# Editing an antibody Fv against a bacterial GTP cyclohydrolase

The target was a bacterial GTP cyclohydrolase, or possibly one domain of it, and the binder was an antibody Fv. Every structure and outcome here was computed, and none was measured.

Target sequence: MFLIELTYIRDLAYIDSLLRAHNAFLQQHYDAGHFLFSGRKVPREGGLIVANFSSLQAAHEAIQQDPFYQYGAAEYRFIEFAPTRVHPDAQQQFEHVVNNN

Starting heavy and light chains: VH: EVQLVESGGGLIQPGGSLRLSCAASGLTLSRHYMHWVRQAPGKGLEWVSVLESVGFAKYADSVKGRFTISRNNSKNTLYLQMNSLRAEDTAIYYCARQYANILNSWGQGTLVTVSS VL: DIQMTQSPSSVSASVGDRVTITCRASQGIRDNLAWYQQKPGKAPQLLIYAASELQSGVPPRFSGSGSGTDFTLTITSLQPEDFASYYCQQLLMKAPPTFGGGTKVEIK

This is the structural model for those sequences.
Amino acid sequence: MFLIELTYIRDLAYIDSLLRAHNAFLQQHYDAGHFLFSGRKVPREGGLIVANFSSLQAAHEAIQQDPFYQYGAAEYRFIEFAPTRVHPDAQQQFEHVVNNN
Amino acid sequence: EVQLVESGGGLIQPGGSLRLSCAASGLTLSRHYMHWVRQAPGKGLEWVSVLESVGFAKYADSVKGRFTISRNNSKNTLYLQMNSLRAEDTAIYYCARQYANILNSWGQGTLVTVSS
Amino acid sequence: DIQMTQSPSSVSASVGDRVTITCRASQGIRDNLAWYQQKPGKAPQLLIYAASELQSGVPPRFSGSGSGTDFTLTITSLQPEDFASYYCQQLLMKAPPTFGGGTKVEIK
Repeated sequence: MFLIELTYIRDLAYIDSLLRAHNAFLQQHYDAGHFLFSGRKVPREGGLIVANFSSLQAAHEAIQQDPFYQYGAAEYRFIEFAPTRVHPDAQQQFEHVVNNN
Repeated sequence: EVQLVESGGGLIQPGGSLRLSCAASGLTLSRHYMHWVRQAPGKGLEWVSVLESVGFAKYADSVKGRFTISRNNSKNTLYLQMNSLRAEDTAIYYCARQYANILNSWGQGTLVTVSS
Repeated sequence: DIQMTQSPSSVSASVGDRVTITCRASQGIRDNLAWYQQKPGKAPQLLIYAASELQSGVPPRFSGSGSGTDFTLTITSLQPEDFASYYCQQLLMKAPPTFGGGTKVEIK
């Protein structure tokens, strides 16, 4: 599993001009089962994506499809982690990524 | 203050090998896209290579298979390993940091001369 | 690859002249264009980013314009320190970065 952190490096007007294409990129990866959860930082300085990829190379290849990557709107940091716990109310949704060892 | 200092240039024969270094201060190399750009004497700027912050590399077609970009994070130093050097590789080599789709910090360059 | 065609290759000018340099991209690049100044024996320095935004410390006699494929750098009143080479550059992360061929601005 990866936590992908986006940090904006252009102003919000530039970011907003790419949002429709960025949201289409997100939807493609949600549909593929790669992205599980995502949102904006508070304050609005970037975003976070919780993603299920088998490797850093796979996560990086997916991010190259992001218009924010392609047009230099954001910098990306990748944190790999192994999920071991999930809230009981969400257990069905996350069973395929949680390791209870 | 961001500073980039290239070194390792010199005179080499065709077919030889050379490694360039770019020592960085005022930034953490692994957080930025880092480039090599070269300029032949009396000519324009030519992009050579980029090392992405996550460690993946891209190369100009003219150097693919001969040049390797890398870094040492503990030394905060970027490298360009140049193998099978040719006369057309003669240039000043600059390292540069990318920010927001521009190369906003440049070193002073190091000269590589490939001559018989 | 995105080719950048820059013209003229050189221009002879006097102090006080207006100088115009053009750059054309082989495909649309939106505003992802930078202009650099390079003085002899020195590294390039950023003048303009995002096609029209002046870098901090750049004199207001420099201006950039254009979007899509056609871009212009203008110096409205040439000064002695402006005799240099100028380069445009595109940087779309999906494609290799490319530079224009350069324009040498020389004293007449």

Residues are numbered sequentially along each chain, rather than by an antibody scheme. Binder residues are labelled heavy or light.

The site combined helical residues, including target Y14, H60, Y69, Q70 and Y71, with R10 in a loop and F78 in a strand. At the start, CDR-H2 lay against target H60, CDR-L1 reached R10 and Y14, and CDR-L3 ran along Y69 to Y71. Each variant was compared with the parent sequence, meaning the best design up to that point.

## Heavy F56I + light A50L

This variant's predicted affinity was lower than that of the parent sequence. Heavy F56, in CDR-H2, had packed against target Q57 and H60, while light A50, in CDR-L2, had only grazed R10. The variant could not be placed reliably on the target. Isoleucine may have been a poor substitute for a flat aromatic ring, but the two edits were not separated.

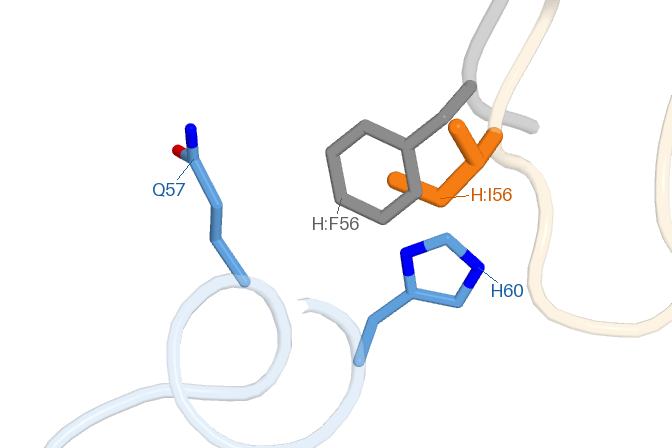
Heavy F56I beside target Q57 and H60, with the old side chain in gray, the new one in orange and target residues in blue. Only one of the repeated predictions is pictured each time, with dashes for its possible hydrogen bonds; the text goes by what most predictions agree on, which may be fewer bonds.

## Heavy N101G + light L92N

The computed outcome of this pair was negative for binding. Light L92, in CDR-L3, had rested against target Y71, and heavy N101, in CDR-H3, had brushed Y71 and G72. No dependable model of the complex emerged. A polar amide probably suited the tyrosine ring less well than leucine did, although the glycine could also have contributed.

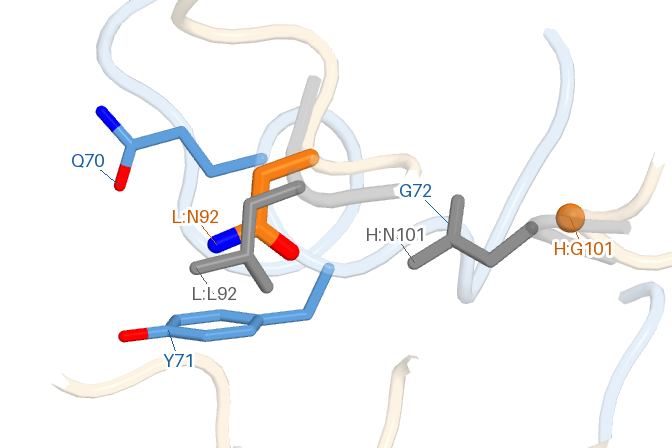
Light L92N and heavy N101G near target Q70, Y71 and G72.

## Heavy V54S

This edit reduced modelled target engagement. Heavy V54, in CDR-H2, had packed against target H60 and F78, and with serine there the binding position became uncertain. In this background, the smaller, polar side chain apparently could not replace valine's nonpolar contact.

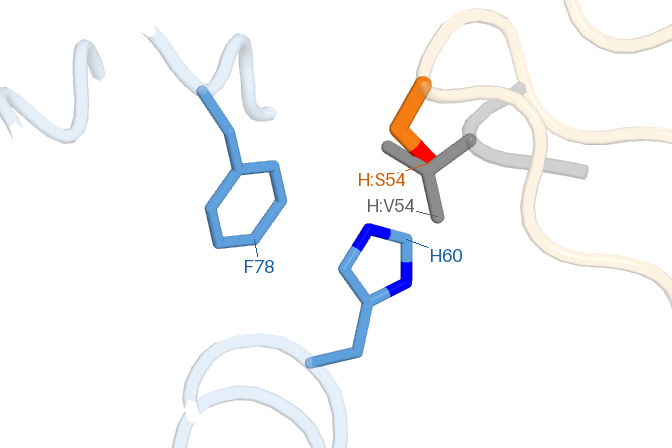
Heavy V54S beside target H60 and F78.

## Heavy Y99L

What followed from this CDR-H3 edit was a predicted impairment of binding, with no well-defined complex. Heavy Y99 had made no consistent contact with the target, so the contacts did not explain the result.

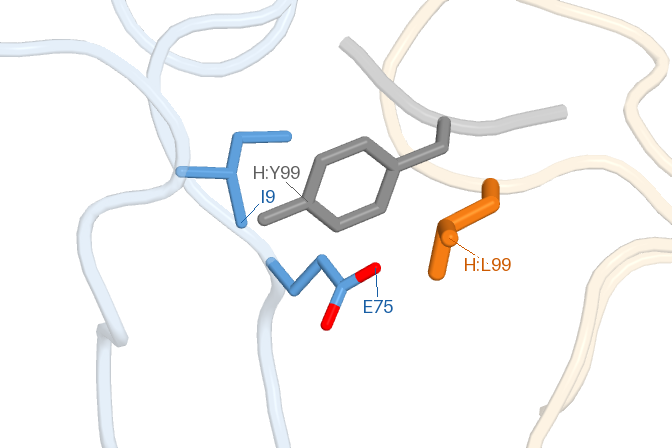
Heavy Y99L with target I9 and E75.

## Heavy A100V + light A50W

Affinity, as modelled, was higher than that of the parent sequence. Both alanines had scarcely reached the target. Now heavy V100, in CDR-H3, packed against target I9, and light W50 packed against R10. Valine offers a nonpolar partner for isoleucine, and a tryptophan ring can lie along an arginine side chain. The larger residues probably filled spare room, though their separate shares were unknown. Both edits were carried forward.

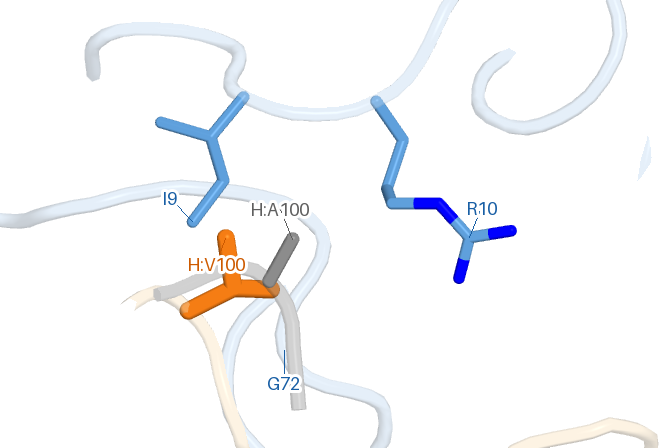
Heavy A100V with target I9, R10 and G72.

## Heavy V54S

On the updated parent sequence, the computed outcome of this edit was strongly negative for binding. Heavy V54 had been packing against target H60, and serine again left the complex unresolved. The added contacts at target I9 and R10 were evidently not enough to accommodate it.

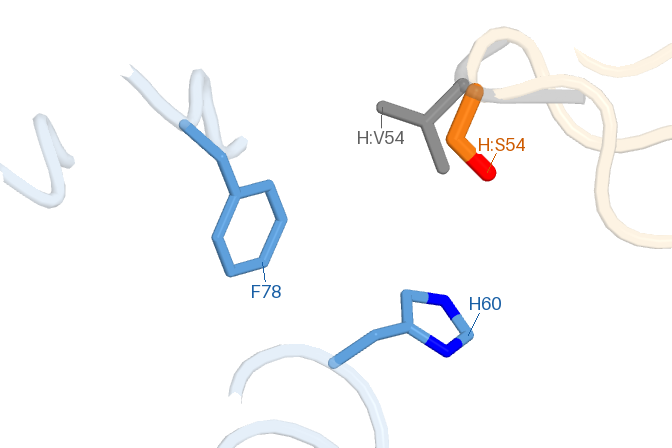
Heavy V54S, laid onto the parent's pose, beside target H60 and F78.

## Heavy V54S + heavy I102P + light A95G

Together these edits improved predicted target engagement. Where valine had packed against target H60, heavy S54 hydrogen-bonded to H60 and packed against both H60 and F78. Heavy E52 lost its own hydrogen bond to H60 but gained packing against Y69. Heavy K58 formed a hydrogen bond to target Y69, and heavy F56 reached Q64.

Heavy position 102, in CDR-H3, and light position 95, in CDR-L3, had no lasting target contact before or after. Proline restricts a backbone and glycine frees it, so one or both may have adjusted the loops enough for serine to fit. All three edits entered the parent sequence.

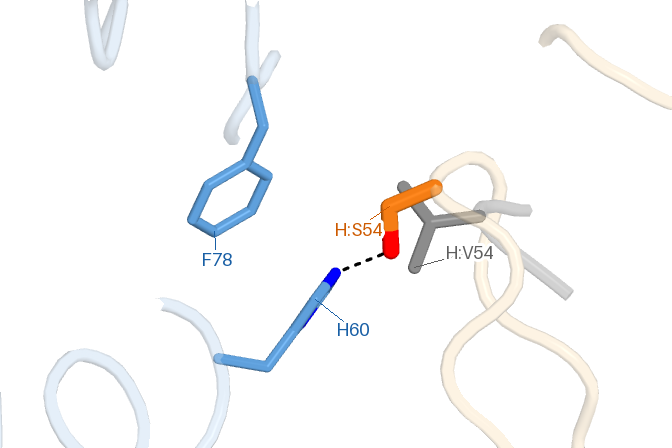
Heavy V54S, in the three-edit variant, beside target H60 and F78.

## Heavy E52M + light D31W

These edits brought a severe predicted impairment, and no reliable bound arrangement was found. Heavy E52, in CDR-H2, had hydrogen-bonded to and packed against target Y69. Light D31, in CDR-L1, had formed a salt bridge with R10. Methionine and tryptophan lack the carboxylates behind those polar interactions, and either loss could have mattered.

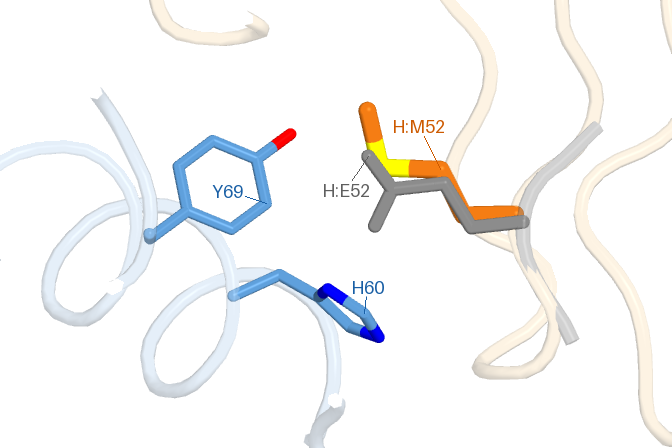
Heavy E52M, laid onto the parent's pose, near target H60 and Y69.

## Light R30L

The variant's expected affinity was far below that of the parent sequence. Light R30, in CDR-L1, had hydrogen-bonded to target S17 and packed against L18 and Y71. Leucine is shorter and cannot make that side-chain bond, which may explain why this background gave no trustworthy complex.

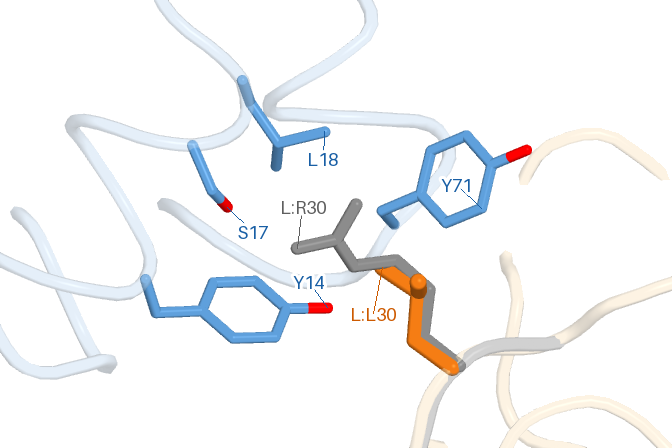
Light R30L, laid onto the parent's pose, among target Y14, S17, L18 and Y71.

## Heavy S53N + heavy Q98G + light R30L + light A51G

The computed outcome of this combination was positive for binding. Heavy S53, in CDR-H2, had only skimmed target Y76, whereas N53 hydrogen-bonded to E75 and to the Y76 backbone. An amide suits the exposed polar groups of a strand. Light L30 gave up target S17 and L18 and packed against Y14 and Y71, aromatic partners suited to leucine.

Heavy position 98, in CDR-H3, and light position 51, in CDR-L2, remained without stable target contacts. Elsewhere, heavy Y99 gained packing against target I9, and heavy F56 lost Q57. Since light R30L alone had fared badly, its companions presumably compensated for it or helped it fit. All four edits were kept.

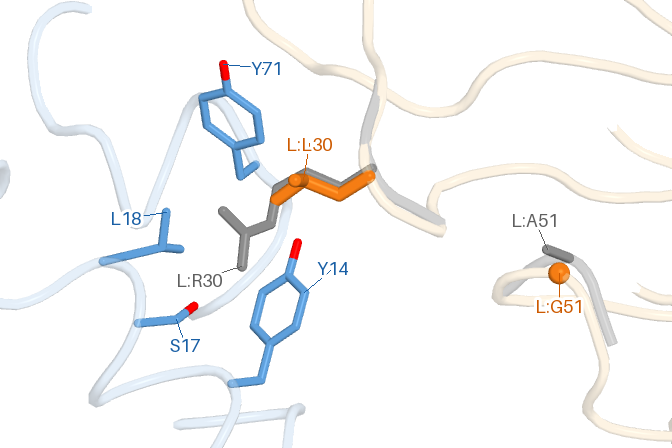
Light R30L and light A51G with target Y14, S17, L18 and Y71.

## Heavy F56S + light D31Y

Modelled target engagement was greatly reduced, and the Fv found no convincing position. Heavy F56 had packed against target H60 and Q64, and light D31 had paired with R10. Serine removed the ring and tyrosine removed the charge. This echoed earlier losses at both positions, although neither was ever edited alone.

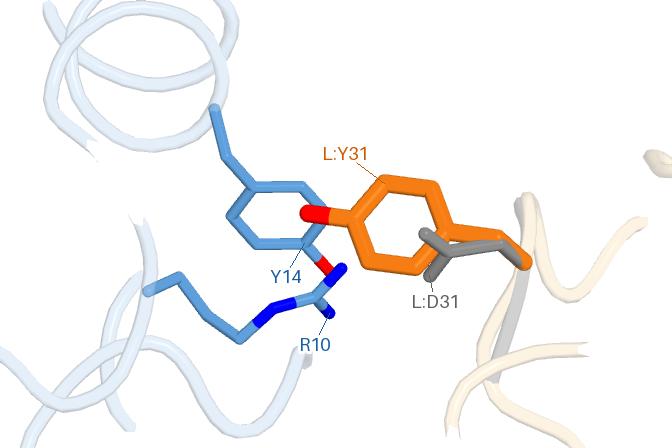
Light D31Y, laid onto the parent's pose, near target R10 and Y14.

## Light E53K

What followed from this charge reversal in CDR-L2 was a predicted enhancement of binding. Neither glutamate nor lysine held a contact with the target, so the contacts offered no explanation. The edit was carried forward.

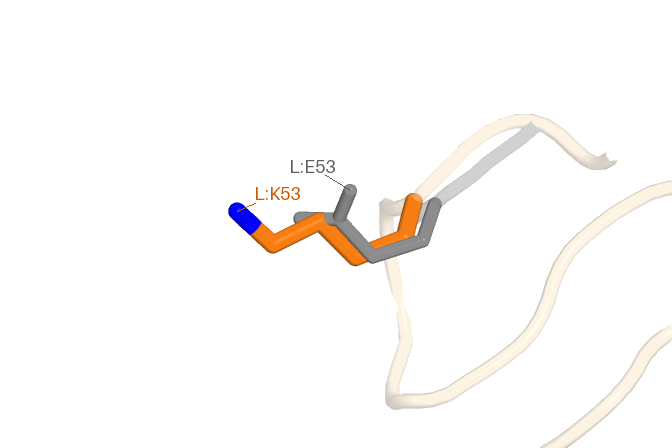
Light E53K, with no target residue close enough to be drawn.

## Heavy Y33E + heavy S54G + light L30R + light L92A

Predicted affinity was much lower than that of the parent sequence. Heavy Y33, in CDR-H1, had grazed target Y69, and glutamate lost that contact. Heavy G54 merely brushed target L56 and H60, where serine had packed against H60 and F78. Light A92 lost leucine's packing against target Y71 and only skimmed Q70.

Light R30 recovered target S17 and L18 in place of Y14 and kept Y71, which light N32 and K94 now also reached. These gains apparently could not offset the thinner packing elsewhere, but no single edit could be blamed.

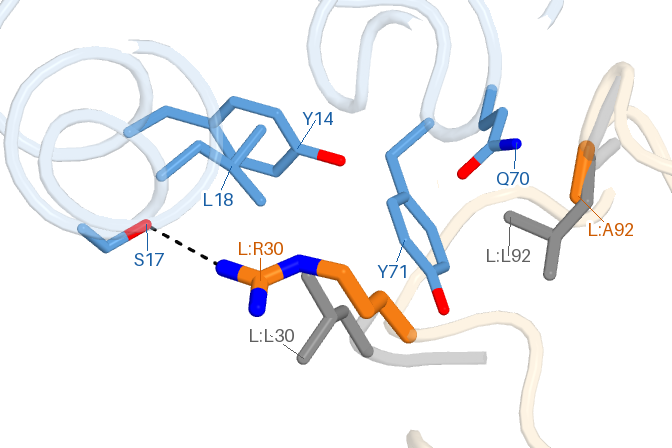
Light L30R and light L92A with target Y14, S17, L18, Q70 and Y71.

## Heavy N53F + light N32Y + light W50E + light K94V

The computed outcome was sharply negative for binding, leaving the complex ill-defined. Heavy N53 had hydrogen-bonded to the target Y76 backbone, and light N32, in CDR-L1, to Y14. Light W50 had packed against target R10, and light K94, in CDR-L3, against Q70. Bulky rings may have fitted poorly where small amides had been. Glutamate could in principle pair with arginine, but any such benefit did not rescue this combination.

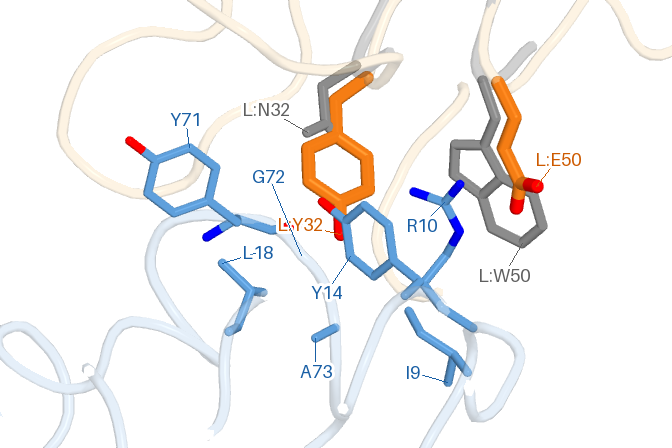
Light N32Y and light W50E, laid onto the parent's pose, near target I9, R10, Y14 and Y71.

## Heavy N104D

Predicted target engagement was comparable to that of the parent sequence. This CDR-H3 position had no persistent target contact as either asparagine or aspartate, consistent with the small consequence of adding a charge. The edit was not kept.

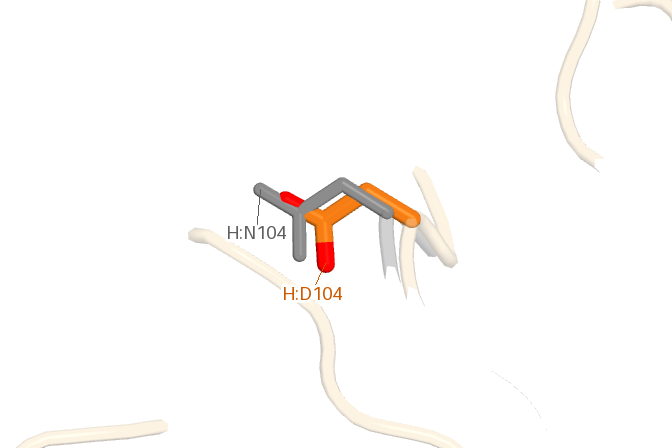
Heavy N104D, with no target residue close enough to be drawn.

## The resulting design

The best design overall was the variant that introduced light E53K. It carried heavy S53N + V54S + Q98G + A100V + I102P and light R30L + A50W + A51G + E53K + A95G. Its predicted binding was far better than the starting design's, and its interface was modelled with confidence.

Final sequences: VH: EVQLVESGGGLIQPGGSLRLSCAASGLTLSRHYMHWVRQAPGKGLEWVSVLENSGFAKYADSVKGRFTISRNNSKNTLYLQMNSLRAEDTAIYYCARGYVNPLNSWGQGTLVTVSS VL: DIQMTQSPSSVSASVGDRVTITCRASQGILDNLAWYQQKPGKAPQLLIYWGSKLQSGVPPRFSGSGSGTDFTLTITSLQPEDFASYYCQQLLMKGPPTFGGGTKVEIK

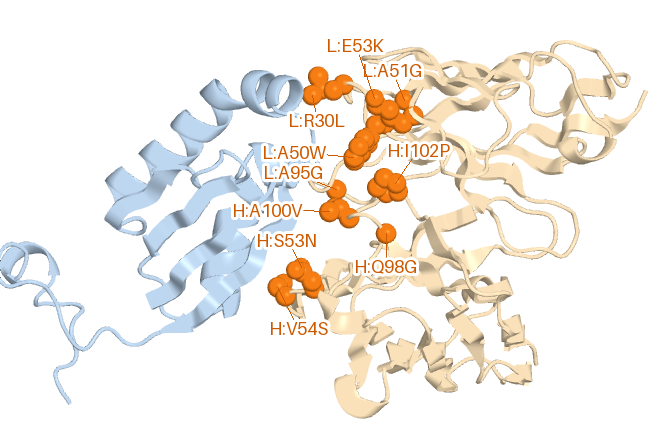
The whole final complex, with the target in pale blue, the binder in pale orange and side chains that differ from the start as orange spheres.

## What this target wants from a binder

Around target I9 and R10, the predictions favored nonpolar packing from heavy V100 and the ring of light W50, alongside the negative charge of light D31. Target Y14 took a hydrogen bond from light N32, and Y71 was covered by light L30 and L92. Light M93 packed against target Y69 and Q70 and made a backbone-to-backbone hydrogen bond with Q70, which the long side chain of light K94 also touched.

In CDR-H2, the predictions favored polar partners for target Y69 at heavy E52 and K58, an amide at heavy N53 for the Y76 backbone, and an aromatic ring at heavy F56 against H60 and Q64. Heavy S54 fitted against target H60 and F78, although its hydrogen bond to H60 did not persist.

The predictions disfavored variants that removed the carboxylates at heavy 52 and light 31, shrank heavy F56, or replaced light L92 with a small or polar residue, though all these edits came in combinations. Heavy V54S and light R30L were unfavorable alone and were kept only alongside other edits, including ones away from the contact surface, so neither should be transferred without its surroundings.